# Minibinder substitutions at the interface with ATS3B

The target was embryo-specific protein ATS3B from Arabidopsis thaliana.

Target sequence: KVLDPPHVAESFNVSLIQKLGNTCAYTVIISTSCSSTRYTRDQISVAFGDGYGNQIYAPRLDDPSTKTFEQCSSDTFQINGPCTYQICYVYLYRSGPDGWIPNTVKIYSHGSKAVTFPYNTYVPESVWYGFNYCNSASDSNVLAIGLRRSVIILLGFVVAGTTLLL

Starting binder sequence: MDEGFSADAILTKQSDGSYIFELTIKDGDDEYNFDITYSAEQAGLAVFNVKDSDGDPFLITLQRHGDIIAVSVTDLDDPEDYMRLQLDKIK

Computed backbone of the complex, before any changes:
């Protein structure tokens, strides 16, 4: 039977939990692969956070005056944002024609254990591309979706057979 | 509950497996309307560059945890203008 069921709509009670950002400091260290282009002038932004909706966003980490994101180099950023529980996801957004291959992203904060995200891959242009460890799932898929949507590298749930996905 | 805040959220799963997420936020004199269509995603986290009905750019992240959705809303023109919302499923 063709899947043409009625639309299933869910309504939600919405609670405002927090309106303020920039109450905690984070150190973000991004290394660039030796396989990357020697230089990039692309615009590079980051977003990261926890499983509860606390998200830090920093636009335009790229800075030619400090030679950011050069091949085989490492860059350190001090970024302010909402305080979080354990940081469990990160996304990078790249815009421009040069290309860029990050090696790792490491995030340090006072409020959670430091985490490392092992990119080691070309970041597609104009999509949010990264890792989600917040809800482990059995699927480990890399999705690339252009334009207005972010690409999420899905990590599976803990292998202990959770039923969260079904 | 903050003074002057109200919001409505509806998540519709379509027959092709995609989702429509509709979010309206009224915060004092400000109103934000989002209508986001996205394909089925695994593990319940989705991140969007979206524009509200007035064309203002936002970064919205949805994380579903059963009957709760954790939502972050960041104004990309003023990233310190940030909201964290909790959506609790009705019924």
């Amino acid at each position: 039977k063709v899947l043409d069921p009625p639309h299933v709509a869910e309504s939600f009670n919405v609670s405002l939990i927090q309106k303020l950002g920039n109450t905690c400091a984070y150190t973000v260290i991004i290394s660039t692969s030796c396989s990357s282009t020697r230089y990039t002038r692309d615009q590079i932004s980051v977003a990261f956070g926890d499983g509860y909706g606390n998200q830090i966003y920093a636009p335009r980490l790229d800075d030619p005056s400090t030679k950011t994101f050069e091949q085989c180099s490492s860059d350190t950023f001090q970024i302010n944002g909402p305080c979080t529980y354990q940081i469990c996801y990160v996304y990078l957004y790249r815009s421009g024609p040069d290309g860029w291959i990050p090696n790792t992203v490491k995030i340090y904060s006072h409020g959670s254990k430091a985490v490392t995200f092992p990119y080691n891959t070309y970041v597609p242009e104009s999509v949010w591309y990264g890792f989600n460890y917040c809800n482990s799932a059995s699927d480990s898929n890399v999705l690339a979706i252009g334009l207005r949507r972010s690409v999420i590298i899905l990590l599976g749930f803990v292998v202990a057979g959770t039923t969260l996905l079904l | 509950m903050d003074e002057g805040f109200s919001a409505d959220a509806i998540l519709t799963k379509q027959s092709d497996g995609s989702y429509i997420f509709e979010l309206t936020i009224k915060d004092g004199d400000d109103e934000y309307n989002f209508d986001i269509t996205y394909s089925a995603e695994q593990a319940g986290l989705a991140v969007f560059n979206v524009k509200d009905s007035d064309g203002d750019p936002f970064l919205i992240t949805l994380q579903r945890h059963g009957d709760i959705i954790a939502v972050s809303v960041t104004d990309l023109d003023d990233p310190e203008d940030y909201m964290r919302l909790q959506l609790d499923k009705i019924k």

All structures and binding outcomes described here were computed rather than measured.

## Trial 1: L45N, Q86D, L87V

Relative to the starting design, which was the first baseline, L45N, Q86D and L87V were predicted to impair binding greatly and were dropped. In binder strand 4, N45 gained a hydrogen bond to target N135 but lost leucine's packing against target Y89 and Y91. In strand 7, binder D86 kept its contacts, while the shorter V87 no longer reached target V14. Lost hydrophobic packing may explain the result, though the binder also moved.

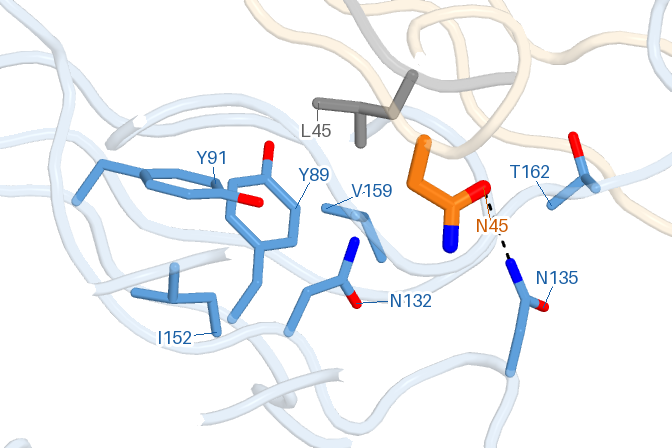
L45N, with the old side chain in gray, the new one in orange and target residues including Y89, Y91, N132 and N135 in blue. The close-ups each come from a single predicted structure, whose polar contacts are dashed; the discussion ignores those that don't recur across predictions.

## Trial 2: L45F, K89L

L45F with K89L was computed to be about neutral, so the baseline stayed. Binder F45 met target Y89, Y91 and N132, as leucine had. In strand 7, binder L89 gave up a salt bridge to target E10 but still lay against target E10 and F12, suggesting that the charge was dispensable.

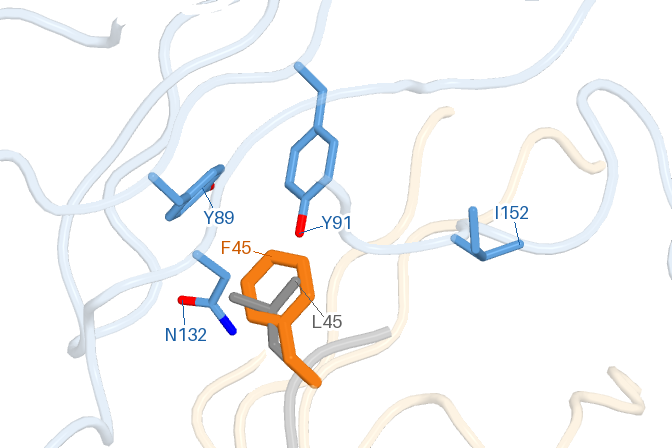
L45F beside target Y89, Y91 and N132.

## Trial 3: I10V, L76K

The calculation favored I10V and L76K, and both entered the baseline. Binder position 10, in strand 1, only grazed the target before and after, and loop residue K76 rested on target Y57 as leucine had. The binder shifted and its M83 reached target K19, but the substituted residues' own contacts did not explain the gain.

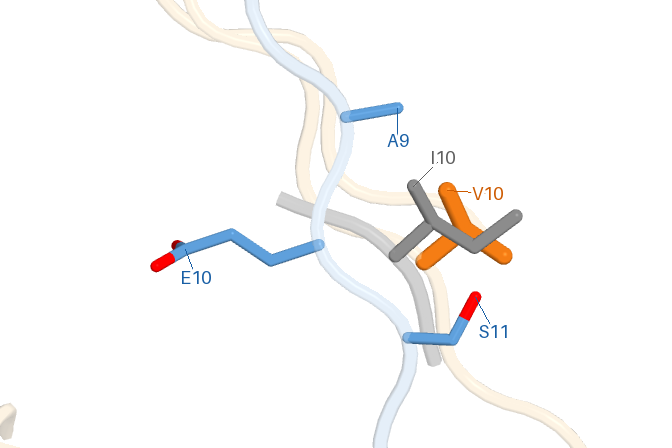
I10V near target A9, E10 and S11.

## Trial 4: Q63H, D67F

Q63H and D67F left predicted binding essentially unchanged and were not kept. In strand 5, binder H63 traded a hydrogen bond to the target D50 backbone for one to target N135, while binder H65 lost its own bond to N135, perhaps an even exchange. Binder loop position 67 stayed peripheral.

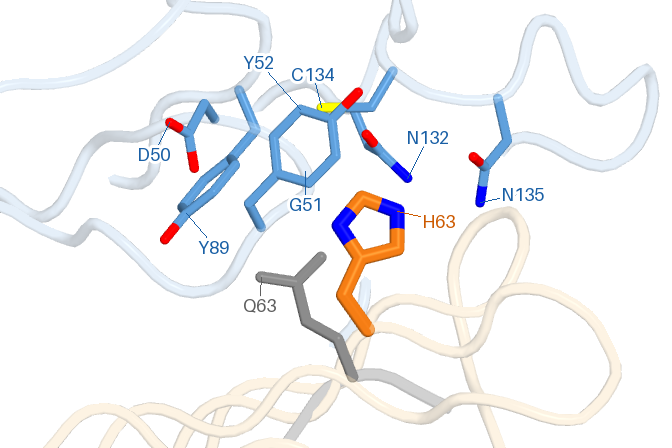
Q63H with target D50, G51, C134 and N135.

## Trial 5: T12N, Q63M

The calculation was indifferent to T12N with Q63M, and the baseline stood. Binder position 12, in strand 1, switched from target H7 to A9. Binder M63 lost the bond to target D50 but added packing against target Y89 and C134, which may have compensated.

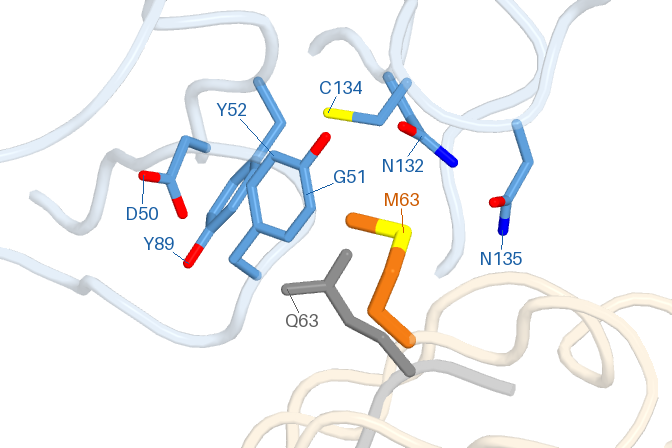
Q63M with target D50, G51, Y89 and C134.

## Trial 6: A9L, R64N, L85Y

A9L, R64N and L85Y were computed to be unfavorable and were discarded. Binder L9, in strand 1, kept alanine's contacts with target F12. In strand 5, the short, neutral N64 lost the salt bridge to target E10, and in strand 7, binder Y85 exchanged target L16 for I17. Either change could have contributed, as could the accompanying movement of the binder.

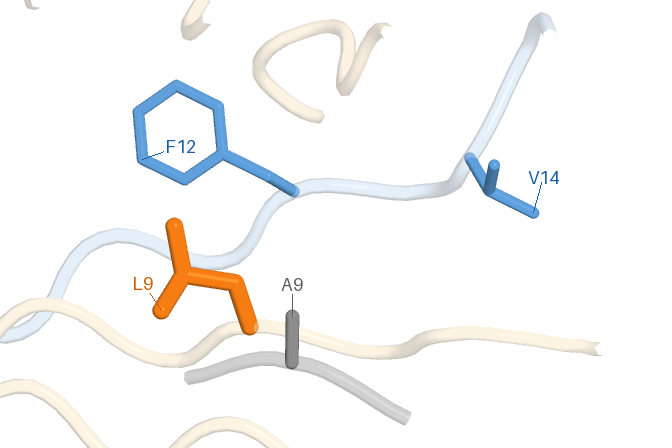
A9L next to target F12 and V14.

## Trial 7: G44E, L45F, V47K, D81N

Together, G44E, L45F, V47K and D81N were predicted to make little difference, and none was retained. In strand 4, binder K47 preserved valine's packing with target Y91 and W128 and added a hydrogen bond to target Q55, while F45 kept leucine's partners. Binder E44 (loop) and N81 (strand 7) made little or no contact. The binder moved and its A9 lost a backbone bond to target F12, possibly offsetting the additions.

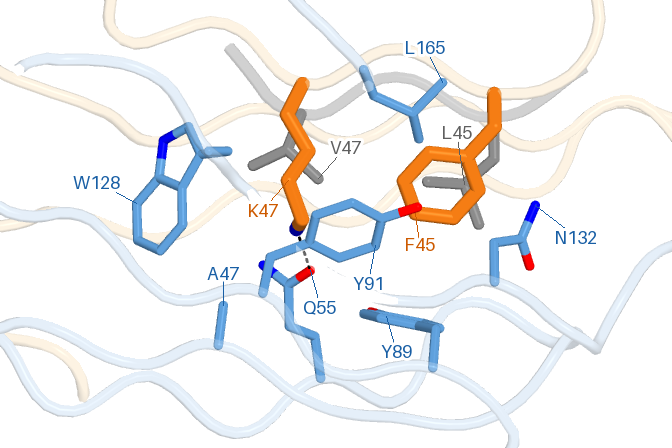
L45F and V47K with target Q55, Y89, Y91 and W128.

## Trial 8: K76F, K89N

K76F with K89N was disfavored by the calculation and set aside. Binder F76 stayed against target Y57 and added a backbone hydrogen bond to it. Binder N89 replaced both the salt bridge and the packing with target E10 by a hydrogen bond. Since leucine had been tolerated here, any cost at position 89 more likely came from lost packing than lost charge.

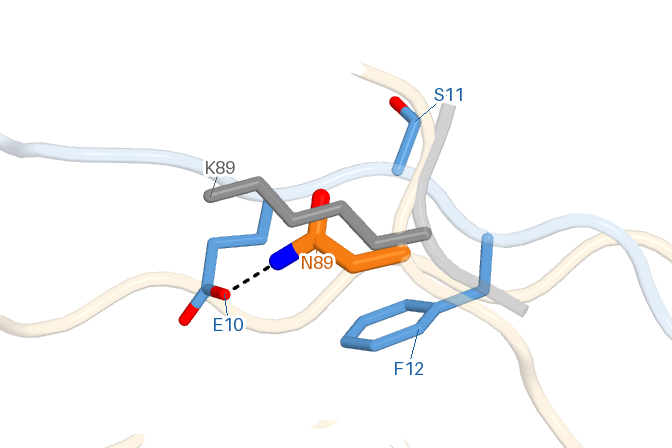
K89N beside target E10, S11 and F12.

## Trial 9: L45F, Q86E

L45F and Q86E were computed to be roughly neutral, leaving the baseline in place. Binder F45 again met target Y89 and Y91. Binder E86 extended its backbone pairing to target L16, but the binder repositioned and its D27 lost a salt bridge to target K19, so gains and losses may have balanced.

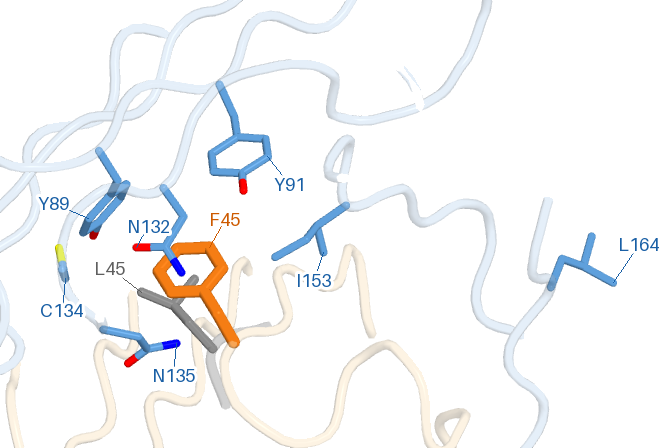
L45F among target Y89, Y91, N132 and I153.

## Trial 10: M1Q, L45F, Y82W, K89L

M1Q, L45F, Y82W and K89L were predicted to improve binding, and all were carried forward. In strand 7, binder W82 kept the backbone bond to target L20 and spread its larger ring onto target Q18 and K19. The binder's terminal Q1 made no lasting contact, and its F45 and L89 made the same contacts as in trial 2. The broader aromatic surface was a plausible contributor, but Y82W was never tested alone.

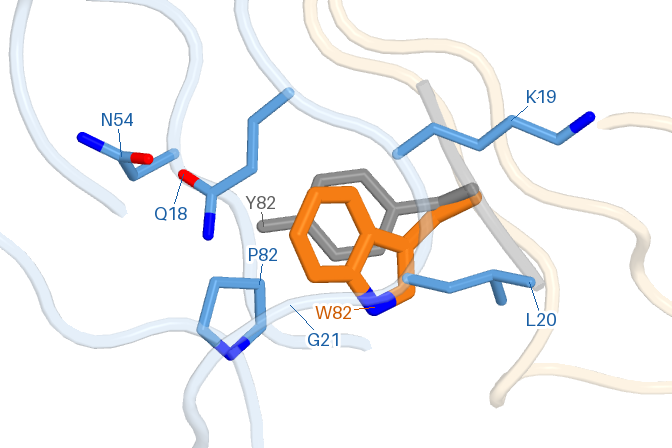
Y82W with target Q18, K19, L20 and P82.

## Trial 11: A9V, S15V, K76Y, R84N

The calculation disfavored A9V, S15V, K76Y and R84N, so they were dropped. Binder V9 touched target F12 and V14 but lost its backbone bond to F12. In strand 7, binder N84 kept its backbone pairing but no longer packed against target N54. The binder's loop residues V15 and Y76 stayed on target P6 and Y57, respectively. Looser pairing of strand 1 was a possible cause, although trial 7 had tolerated losing the same bond.

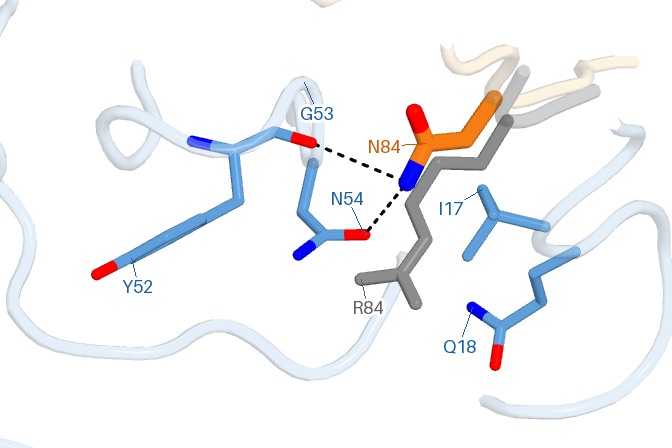
R84N with target I17, Q18, Y52, G53 and N54.

## Trial 12: D8N, V71A

Predicted binding was about the same with D8N and V71A, and the baseline remained. Binder positions 8 (strand 1) and 71 (strand 6) only brushed target V14 and G53, respectively, before and after, which probably explains the tolerance.

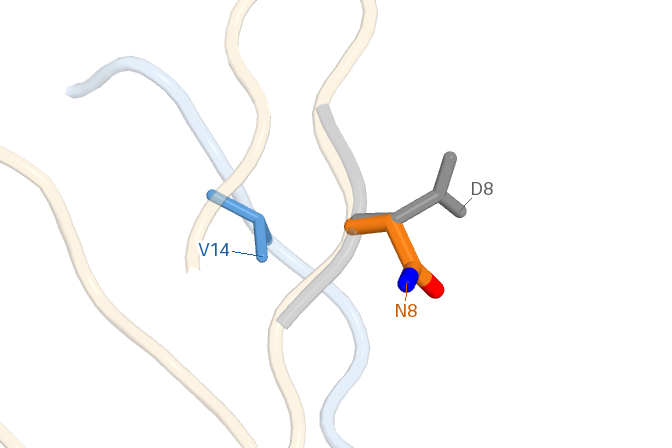
D8N near target V14.

## Trial 13: L11Y, R64M

L11Y with R64M was predicted to impair binding and was not adopted. Binder Y11, in strand 1, kept leucine's contacts with target E10 and F12. Binder M64 gained a backbone hydrogen bond to target N135 but lost the salt bridge to target E10 and the packing against F12. As in trial 6, this suggested a role for arginine without isolating it.

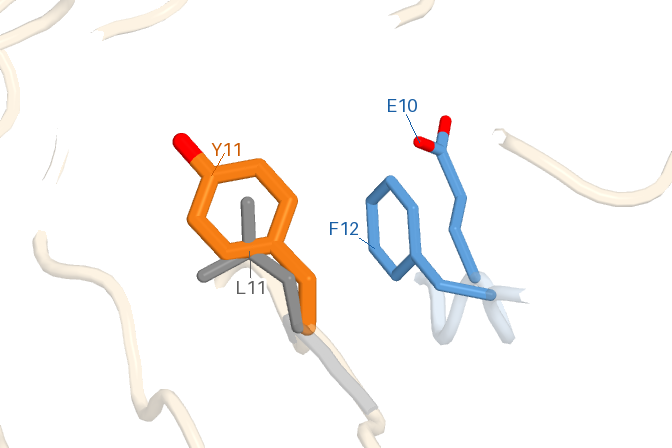
L11Y beside target E10 and F12, with the old binder superimposed on the new pose.

## Trial 14: D8S, V10N, D27Q, D88W

D8S, V10N, D27Q and D88W were computed to be unfavorable and were left out. Binder S8 remained marginal, N10 gained a hydrogen bond to target S11, and W88, in strand 7, added packing against target S15. In strand 2, binder Q27 reduced the salt bridge with target K19 to a hydrogen bond. That may have mattered, but the bridge had also vanished in the neutral trial 9.

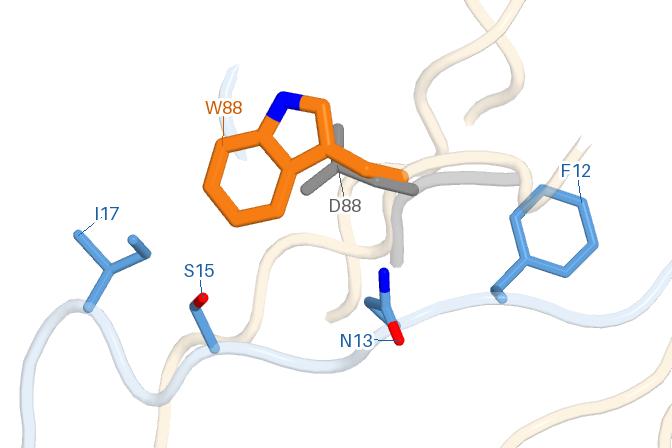
D88W with target F12, N13, S15 and I17.

## Trial 15: V47I, V71A, E80K

V47I, V71A and E80K were favored by the calculation and joined the baseline. Binder I47 offered a slightly larger hydrophobic side chain to target Y91 and W128. Binder loop position 80, previously just skimming target L20, formed a backbone bond with target G21. Either could have helped, while binder A71 again hardly met the target.

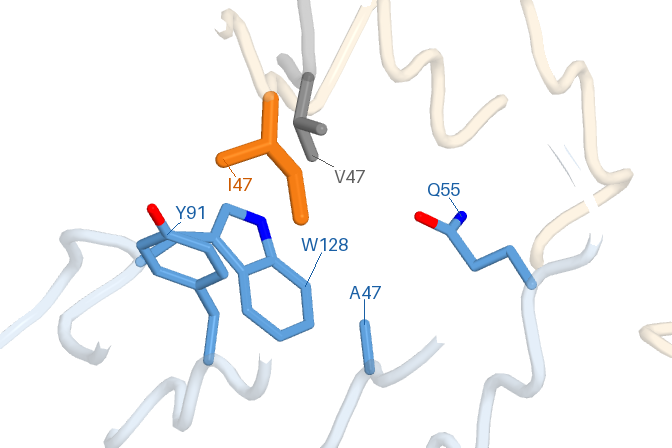
V47I with target A47, Q55, Y91 and W128.

## Trial 16: V10H, L11M, A70F

V10H, L11M and A70F were computed to be strongly unfavorable and were rejected. Binder H10 leaned on target A9, while M11 lost its backbone bond to target E10 and met target R148 and R149 instead. In strand 6, binder F70 reached target I17 as well as Y52. The binder moved and its A9 also lost its bond to target F12, suggesting that strand 1 had come unpaired.

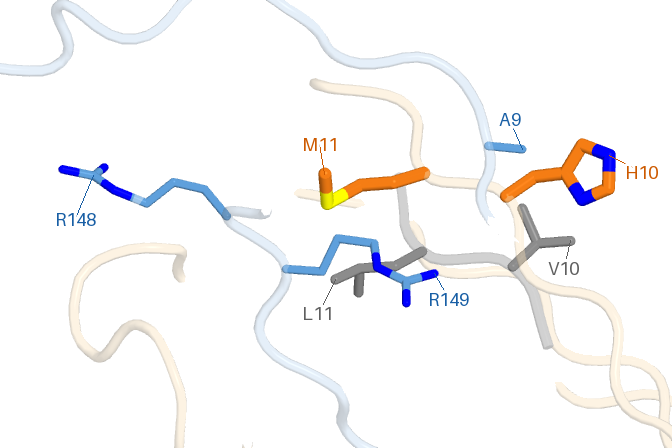
L11M and V10H with target A9, R148 and R149, the old binder overlaid on the new pose.

## Trial 17: T12L, S15N, I69W

T12L, S15N and I69W were predicted to impair binding and were not kept. Binder L12 and N15, at previously marginal positions, gained contacts near the target's N-terminus. In strand 6, binder W69 stayed against target F12, but binder R64 lost its hold on target E10 and F12, perhaps crowded out by the bulkier ring.

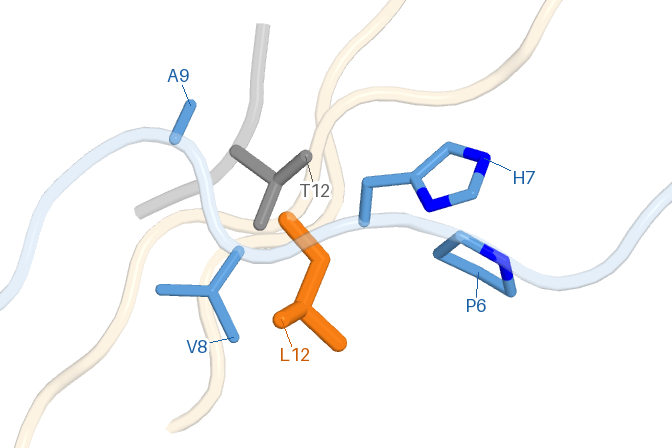
T12L with target P6, H7, V8 and A9, the old binder overlaid on the new pose.

## Final design

The best design came from trial 15 and carried M1Q, I10V, L45F, V47I, V71A, L76K, E80K, Y82W and K89L. Together these were predicted to improve binding greatly over the start.

Final binder sequence: QDEGFSADAVLTKQSDGSYIFELTIKDGDDEYNFDITYSAEQAGFAIFNVKDSDGDPFLITLQRHGDIIAASVTDKDDPKDWMRLQLDLIK

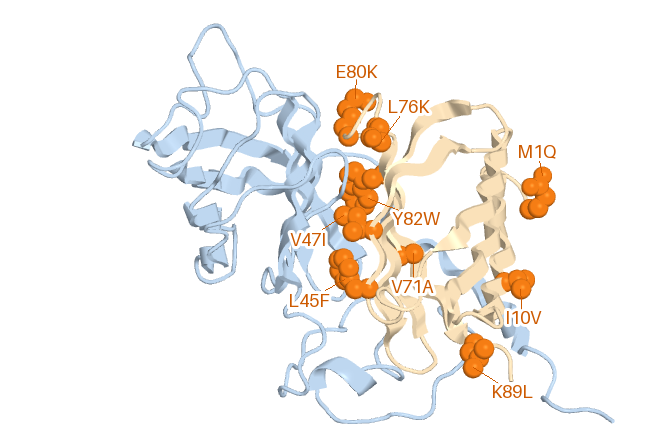
The final complex, with the target in pale blue, the binder in pale orange and side chains that differ from the start as orange spheres.

## What the predictions favored

The predictions favored backbone pairing along target E10 to G21, through binder positions 9 and 11 and the even positions from 80 to 90. Beside this pairing, hydrophobic binder residues F5, A7, I69, M83, L85 and L87 covered target F12, V14 and L16. Binder position 89 suited leucine or lysine, both able to lie against target E10 and F12.

Against target Y89, Y91 and W128, the preferred designs had leucine or phenylalanine at binder position 45 and valine or isoleucine at 47. The best also placed binder W82 along target Q18 to G21 and kept binder R64 and D27 opposite target E10 and K19.

The changes to avoid were seen only in combinations. They included short polar residues at binder positions 45, 84 or 89, a smaller residue at 87, loss of R64, replacement of A9 or L11, and bulky aromatics at 69 or 70. Added contacts at the rim did not reliably improve predicted binding.